User: The target is a bacterial HNH endonuclease, or possibly one domain of it: MAKFRPSAELRRALSEQANGRCEYCQCPEAFSPQIFSVEHVIPQSRGGSDDTQNLAFSCQGCNGFKSIRVDALDPATGKRTTLFHPRLHVWAEHFDWDENGQYIIGLTPIGRVTVALLRLNRDYVVNLRKLLVLAGEHPPT

The starting binder is a nanobody: QVQLQESGGGLVQAGGSLRLSCAVSGITFSLYRMYWYRQAPGKQRELVAIITRGGDTTYADSAKGRFTISRDNTKNTVYLQMDNLKPEDTAVYYCNAKRGRVNYWGQGTQVTVSS

Modelled complex:
Amino acid sequence: MAKFRPSAELRRALSEQANGRCEYCQCPEAFSPQIFSVEHVIPQSRGGSDDTQNLAFSCQGCNGFKSIRVDALDPATGKRTTLFHPRLHVWAEHFDWDENGQYIIGLTPIGRVTVALLRLNRDYVVNLRKLLVLAGEHPPT
Amino acid sequence: QVQLQESGGGLVQAGGSLRLSCAVSGITFSLYRMYWYRQAPGKQRELVAIITRGGDTTYADSAKGRFTISRDNTKNTVYLQMDNLKPEDTAVYYCNAKRGRVNYWGQGTQVTVSS
């Protein structure tokens, strides 16, 4: 399988479209110890294209937990459900912040499976959100 | 001039049922997600249930299997059916309407479950 090498221009464009935030966990790159990358929503191993409609700006943690997966079983409905797709879905329709801005709540089957599978509430991301709330930098507007 | 008015609270024996209502005016109700929260004395306010514009529901673990959120967009009202009530469900219950950054709260209704 040919290695995908996004240009600096493509990365910048996707970052600007995402307002500098991971399109899954909403973590801002500016406050992260690692740079974010351009990642396939549908992996190449599953036939995903390199078209921009299959690309997302993602932190390394979310990409790692997502791996090659594209769906999971929603325990609330018992149905196999696709993960959130940043190019097809609207984040605010599937996710919300808890009252303190620290945890992501899955609102729909898509939201619930994505929160669980990508571990959108893993300890270090929640701890970062707590600090960003105190600094007036979270939740995103 | 947005108003969220909860009703249906009261005193009920353990094992009993209550139906809370929240009547909403001053907004286009169908465009809002609706939430129920509760706050027991000495505790932080906690989420109970959510219903999206499209009718998808999500429940806190403490509410699953016993509570049902629903909405009637023709009556601008969200409901919380609470069955098999327990003393630990005693709290003030609040409805909340949310759309993007816009967030409105009701004043709450008391639910007291006696043993």

Where do they meet?

Advisor: Every structure and binding outcome here is computed, not measured. Numbering runs sequentially along each chain, not by an antibody scheme.

The site centres on the target's strands F95–W97 and I105–G106, with nearby loops and helices. The binder's R33, Y35 and K98 converge on target D96, while framework R45 pairs with target E99. The binder's CDR2 covers the target's I105–P109 stretch and reaches R112. Each mutant is compared with the template, the best design so far.

User: Is the D56Q/T58I mutant a better binder than the template?

Advisor: No, it is predicted to be far poorer, with no reliable binding arrangement. In CDR2, D56 rests against target T108 and P109, while T58 hydrogen-bonds to R112 and the backbone of G106 and L107. Isoleucine lacks threonine's hydroxyl, a plausible cost, but either mutation could be responsible.

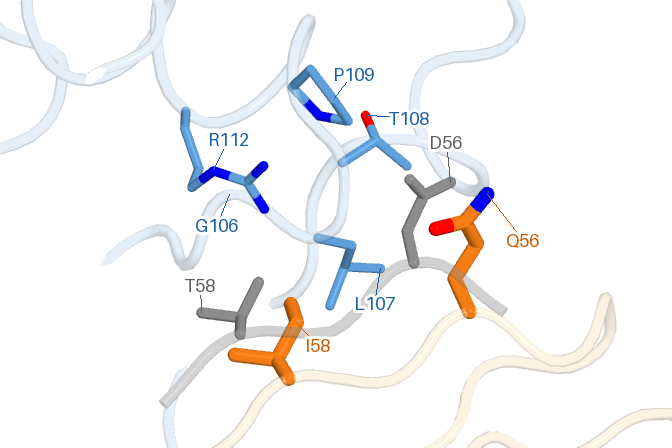
D56Q/T58I beside target G106–P109 and R112, with old side chains gray, new ones orange and target residues blue. Only one of the repeated predictions is pictured each time, with dashes for its possible hydrogen bonds; the description keeps to bonds found in a majority of the models.

User: If R101L were built, would it beat the template?

Advisor: Probably not; it is expected to fall short. In CDR3, R101 grazes the target's terminal T141, whereas leucine finds no lasting partner. Even that light touch may help.

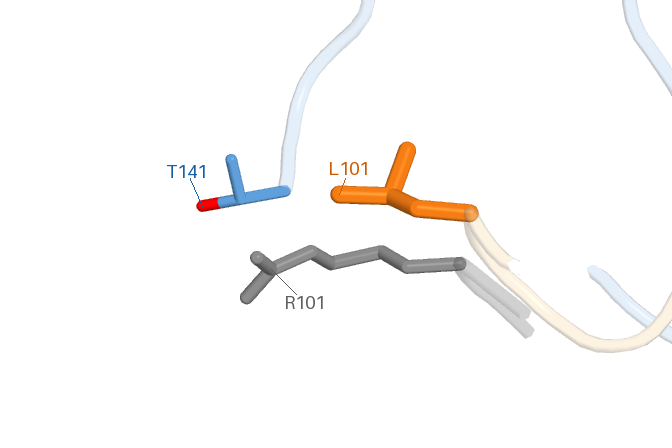
R101L near target T141.

User: Would I50R/R101H bind any differently?

Advisor: Yes, much more weakly in the prediction, and its placement is uncertain. I50 in CDR2 lies against target I105 and L107, a greasy patch that probably suits a charged arginine badly. The histidine in CDR3 may contribute too.

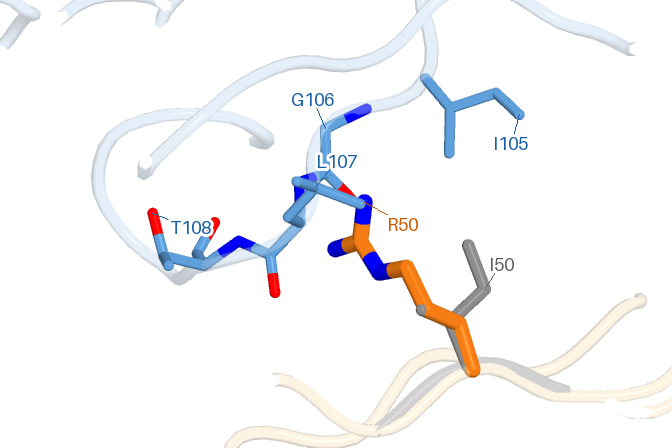
I50R near target I105–T108, with the mutant laid onto the template's pose.

User: Is D56P a better binder?

Advisor: No, it is predicted to be far poorer, and no dependable complex emerges. Proline replaces the aspartate beside target T108 and P109. It restricts the backbone and removes an amide hydrogen, so it may distort CDR2.

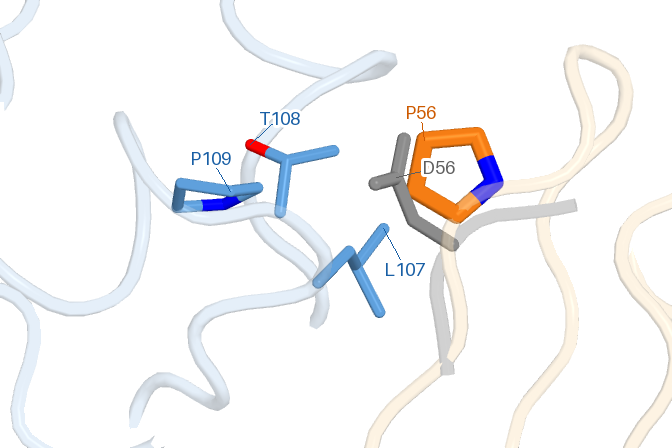
D56P beside target L107, T108 and P109.

User: Would a Y35G/D56G mutant beat the template?

Advisor: Probably not; it is expected to fall far short, with no clear docking position. Glycines remove both the CDR1 tyrosine that hydrogen-bonds to target D96 and the aspartate against T108 and P109. Lost contact and added flexibility could both matter.

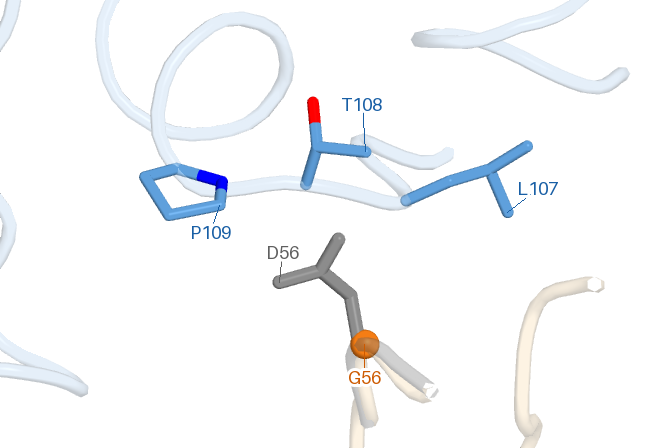
D56G near target L107–P109, with the mutant laid onto the template's pose.

User: Would L31N/N103Q change binding?

Advisor: Yes, it is predicted to bind more strongly, and it becomes the template. Neither position 31 in CDR1 nor 103 in CDR3 keeps in contact with the target, before or after. The contacts don't explain the gain, and neither mutation can take sole credit.

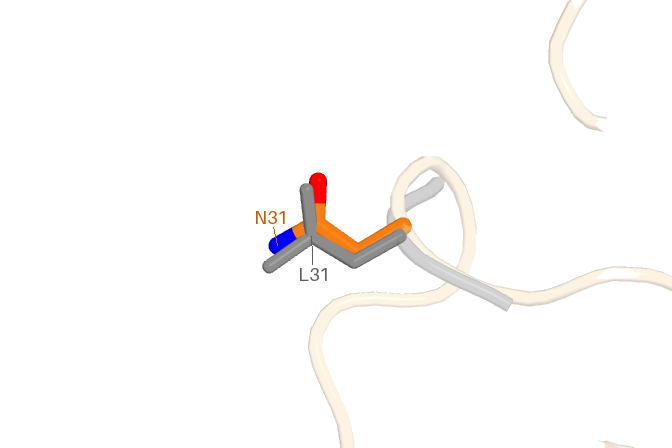
L31N, with no target residue close enough to draw.

User: Is Y35F better than this new template?

Advisor: No, it is predicted to be far poorer, with no trustworthy placement. Phenylalanine keeps the ring but lacks the hydroxyl that bonds to target D96. With these neighbours, that bond appears important.

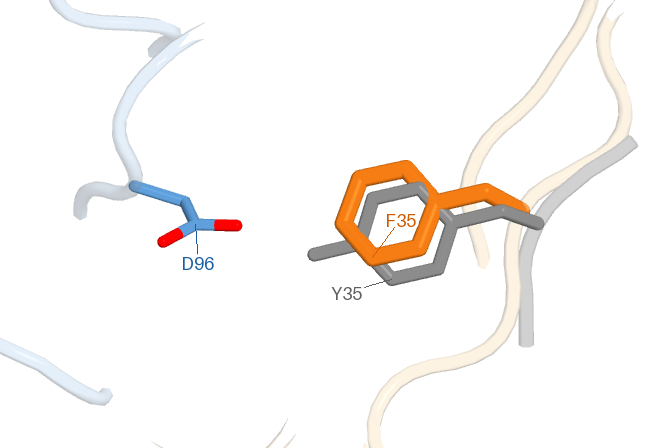
Y35F beside target D96.

User: If Y35R/T52S/K98Y were built, would it beat the template?

Advisor: Probably not; the prediction puts it far behind and leaves its position unresolved. It replaces Y35's hydroxyl and CDR3's K98 salt bridge at target D96, and trims T52, which touches target L107 from CDR2. Arginine could in principle pair with D96, but evidently does not rescue this combination.

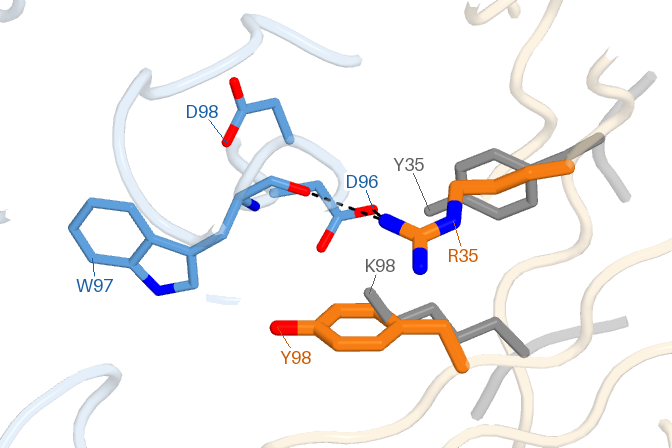
Y35R and K98Y near target D96, W97 and D98.

User: Would T58I alone bind any differently?

Advisor: Yes, it is predicted to bind much more weakly, without a settled arrangement. Here T58 hydrogen-bonds to target R112 and the G106 backbone. Isoleucine is similarly branched but bulkier and nonpolar, suggesting that this spot needs a small polar group.

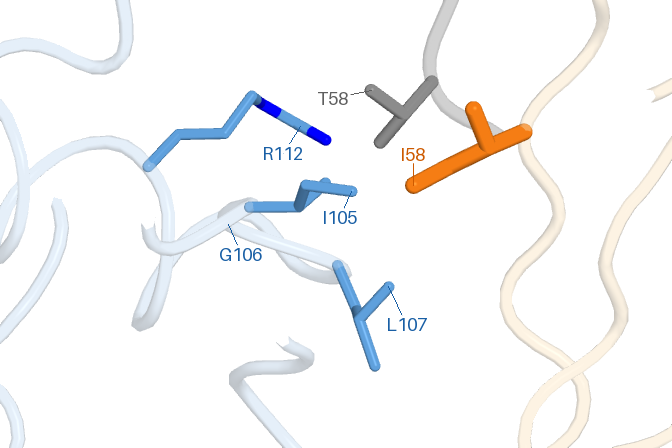
T58I beside target I105–L107 and R112.

User: Is R101L a better binder on the current template?

Advisor: No, it is predicted to be poorer. R101 now lies against target T141 and hydrogen-bonds to its backbone. Leucine's side chain cannot form that bond and gains no stable contact in exchange.

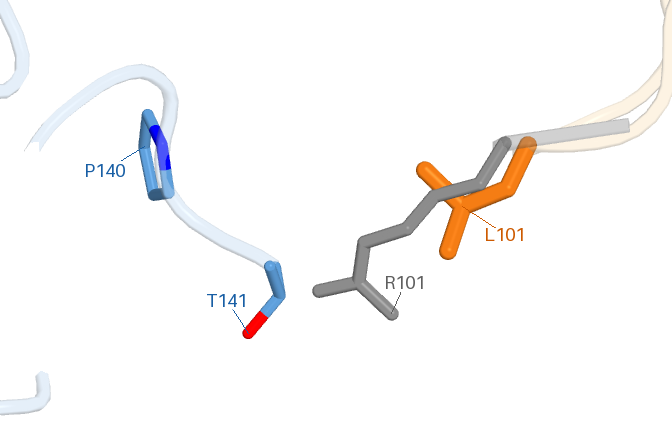
R101L near target P140 and T141.

User: Would a T57D mutant beat the template?

Advisor: Probably not; it is expected to fall short. This CDR2 position bonds to target R112 through its own backbone, and aspartate retains that bond without adding a salt bridge. The contacts leave the loss unexplained.

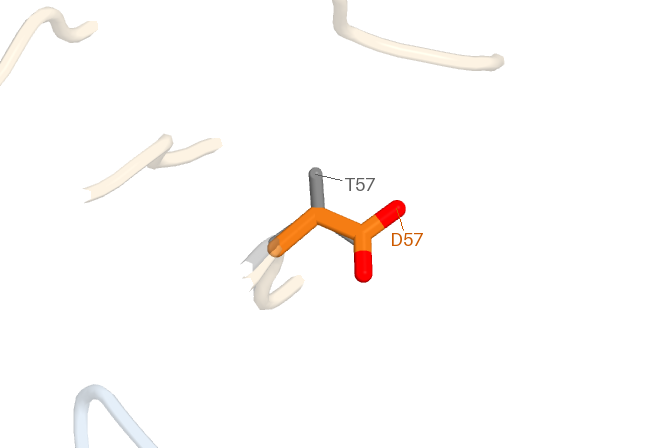
T57D, with no target residue close enough to draw.

User: Would Y35F/R101L change binding?

Advisor: Yes, predicted binding is much weaker, and no convincing complex forms. The binder gives up the side chains that hydrogen-bond to target D96 and T141. Each mutation is unfavourable alone, and pairing them repairs nothing.

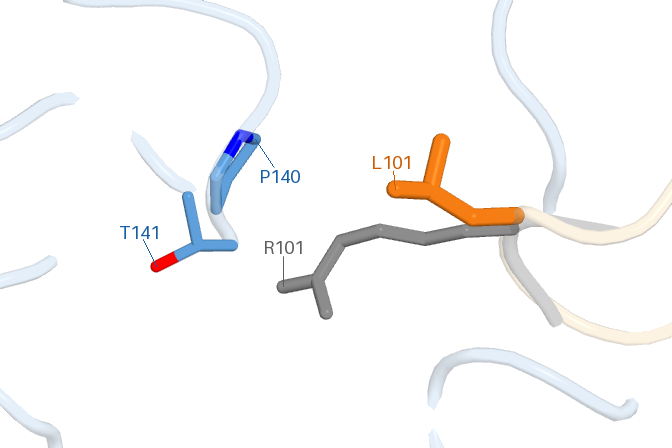
R101L near target P140 and T141, with the mutant laid onto the template's pose.

User: Is R99E a better binder?

Advisor: Yes, it is predicted to be better, and it becomes the template. The binder's position 99, in CDR3, has no persistent target contact with either residue. Reversing the charge might affect loop shape or longer-range electrostatics, but the contacts offer no explanation.

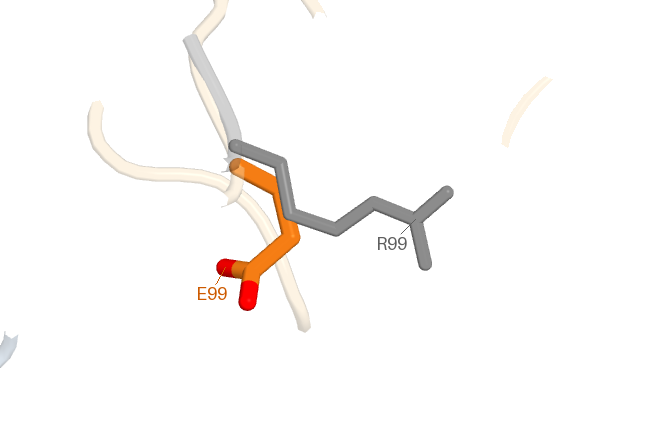
R99E, with no target residue close enough to draw.

User: If N31D/Y35F/R101L were built, would it beat that template?

Advisor: Probably not; it is expected to fall far short. Binder D31 stays out of contact. F35 loses the bond to target D96 and only brushes D96 and I105. L101 trades a bond to the target's P140 backbone for contact with P139. The binder's K98 and Q103 gain bonds to the backbone of target W97 and E99 respectively, apparently without making up the difference.

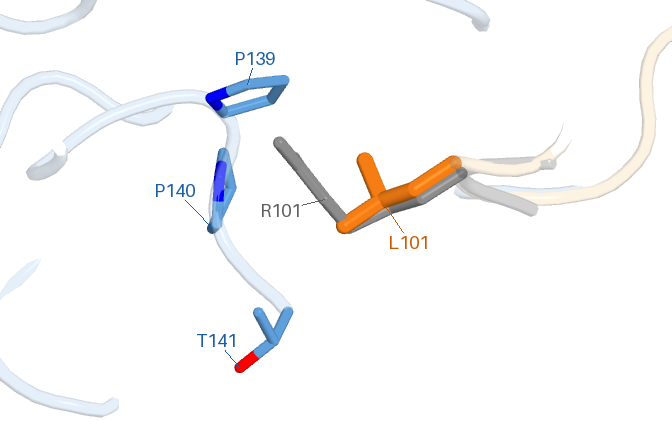
R101L near target P139–T141, with the template laid onto the mutant's pose.

User: Would Y35F/I50V/R101L bind any differently?

Advisor: Yes, it is predicted to bind more strongly, and all three mutations enter the template. F35 gives up target D96 and settles against I105, while the smaller V50 releases I105 but keeps L107. L101 exchanges the target P140 bond for contact with P139. In the framework, L47 now meets target I105, and Y37 lies against target E99 and bonds to its backbone.

Shortening residue 50 may make room for phenylalanine to reach I105, which would explain why Y35F fares badly whenever I50 remains. That is an inference, since I50V is not tested alone and the previous mutant also carries N31D.

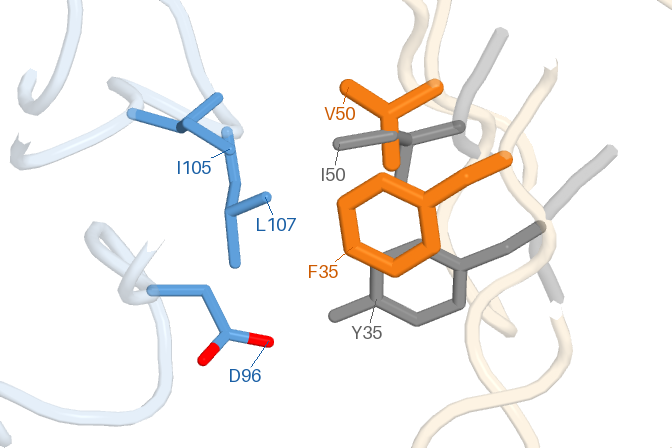
Y35F and I50V beside target D96, I105 and L107.

User: Is F35Y/L101N better than this template?

Advisor: No, it is predicted to be far poorer. Y35 regains the bond to target D96 in place of the I105 contact, and N101 loses target P139. The binder's Q103 also loses its bond to the target's E99 backbone. The nonpolar contacts seem more valuable here, though the two mutations' effects cannot be separated.

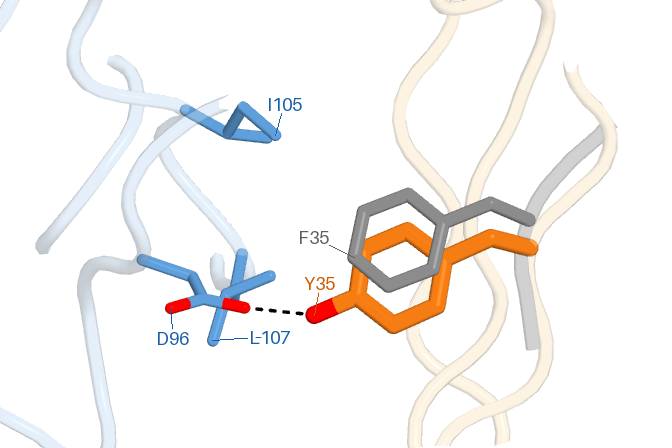
F35Y near target D96, I105 and L107.

User: Would a Q103N mutant beat the template?

Advisor: Probably not; it is expected to fall short. Q103 bonds to the target's E99 backbone, and asparagine, one carbon shorter, apparently cannot reach it. The binder's T58 gains contact with target G106, and K98 bonds to the target's W97 backbone, but these do not seem to compensate.

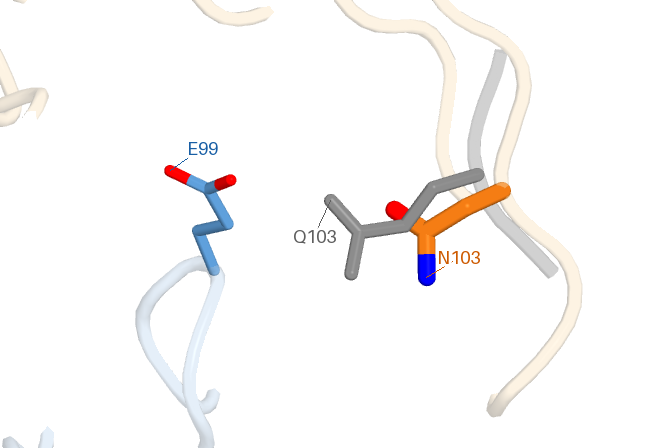
Q103N near target E99.

User: Which design is best overall, and what does this target want?

Advisor: The best carries L31N/Y35F/I50V/R99E/R101L/N103Q. It is predicted to bind far better than the starting nanobody, with a confidently modelled interface: QVQLQESGGGLVQAGGSLRLSCAVSGITFSNYRMFWYRQAPGKQRELVAVITRGGDTTYADSAKGRFTISRDNTKNTVYLQMDNLKPEDTAVYYCNAKEGLVQYWGQGTQVTVSS

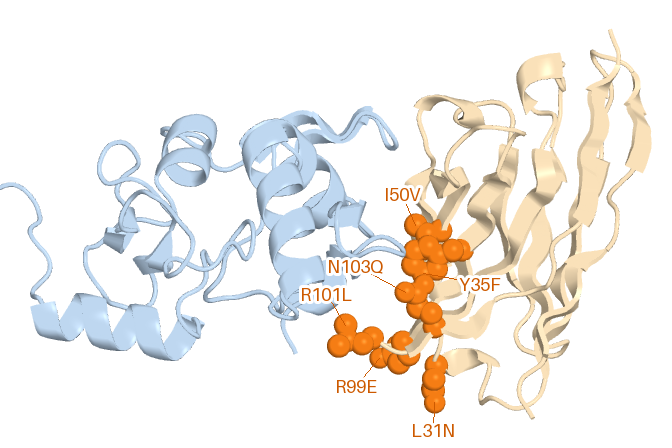
The final complex, with the target pale blue, the binder pale orange and side chains that differ from the start as orange spheres.

The predictions favour a nonpolar centre ringed by polar contacts. The binder's F35 and L47 cover target I105, V50 and T52 cover L107, and L101 meets P139. Positive side chains at R33 and K98 pair with target D96. Target E99 takes a salt bridge from R45, contact from W105, and backbone bonds from Y37 and the long amide of Q103. The hydroxyl-bearing T58 engages target G106 and R112, supported by T57's backbone. The binder's N31 and E99 stay without a clear contact role.

The predictions disfavour isoleucine at binder position 58, proline at 56, aspartate at 57 and shortening Q103. Arginine at 50 is suspect, though seen only in combination. F35 and L101 are favoured only as a set with V50; with I50 in place, the hydrogen-bonding Y35 and R101 fare better.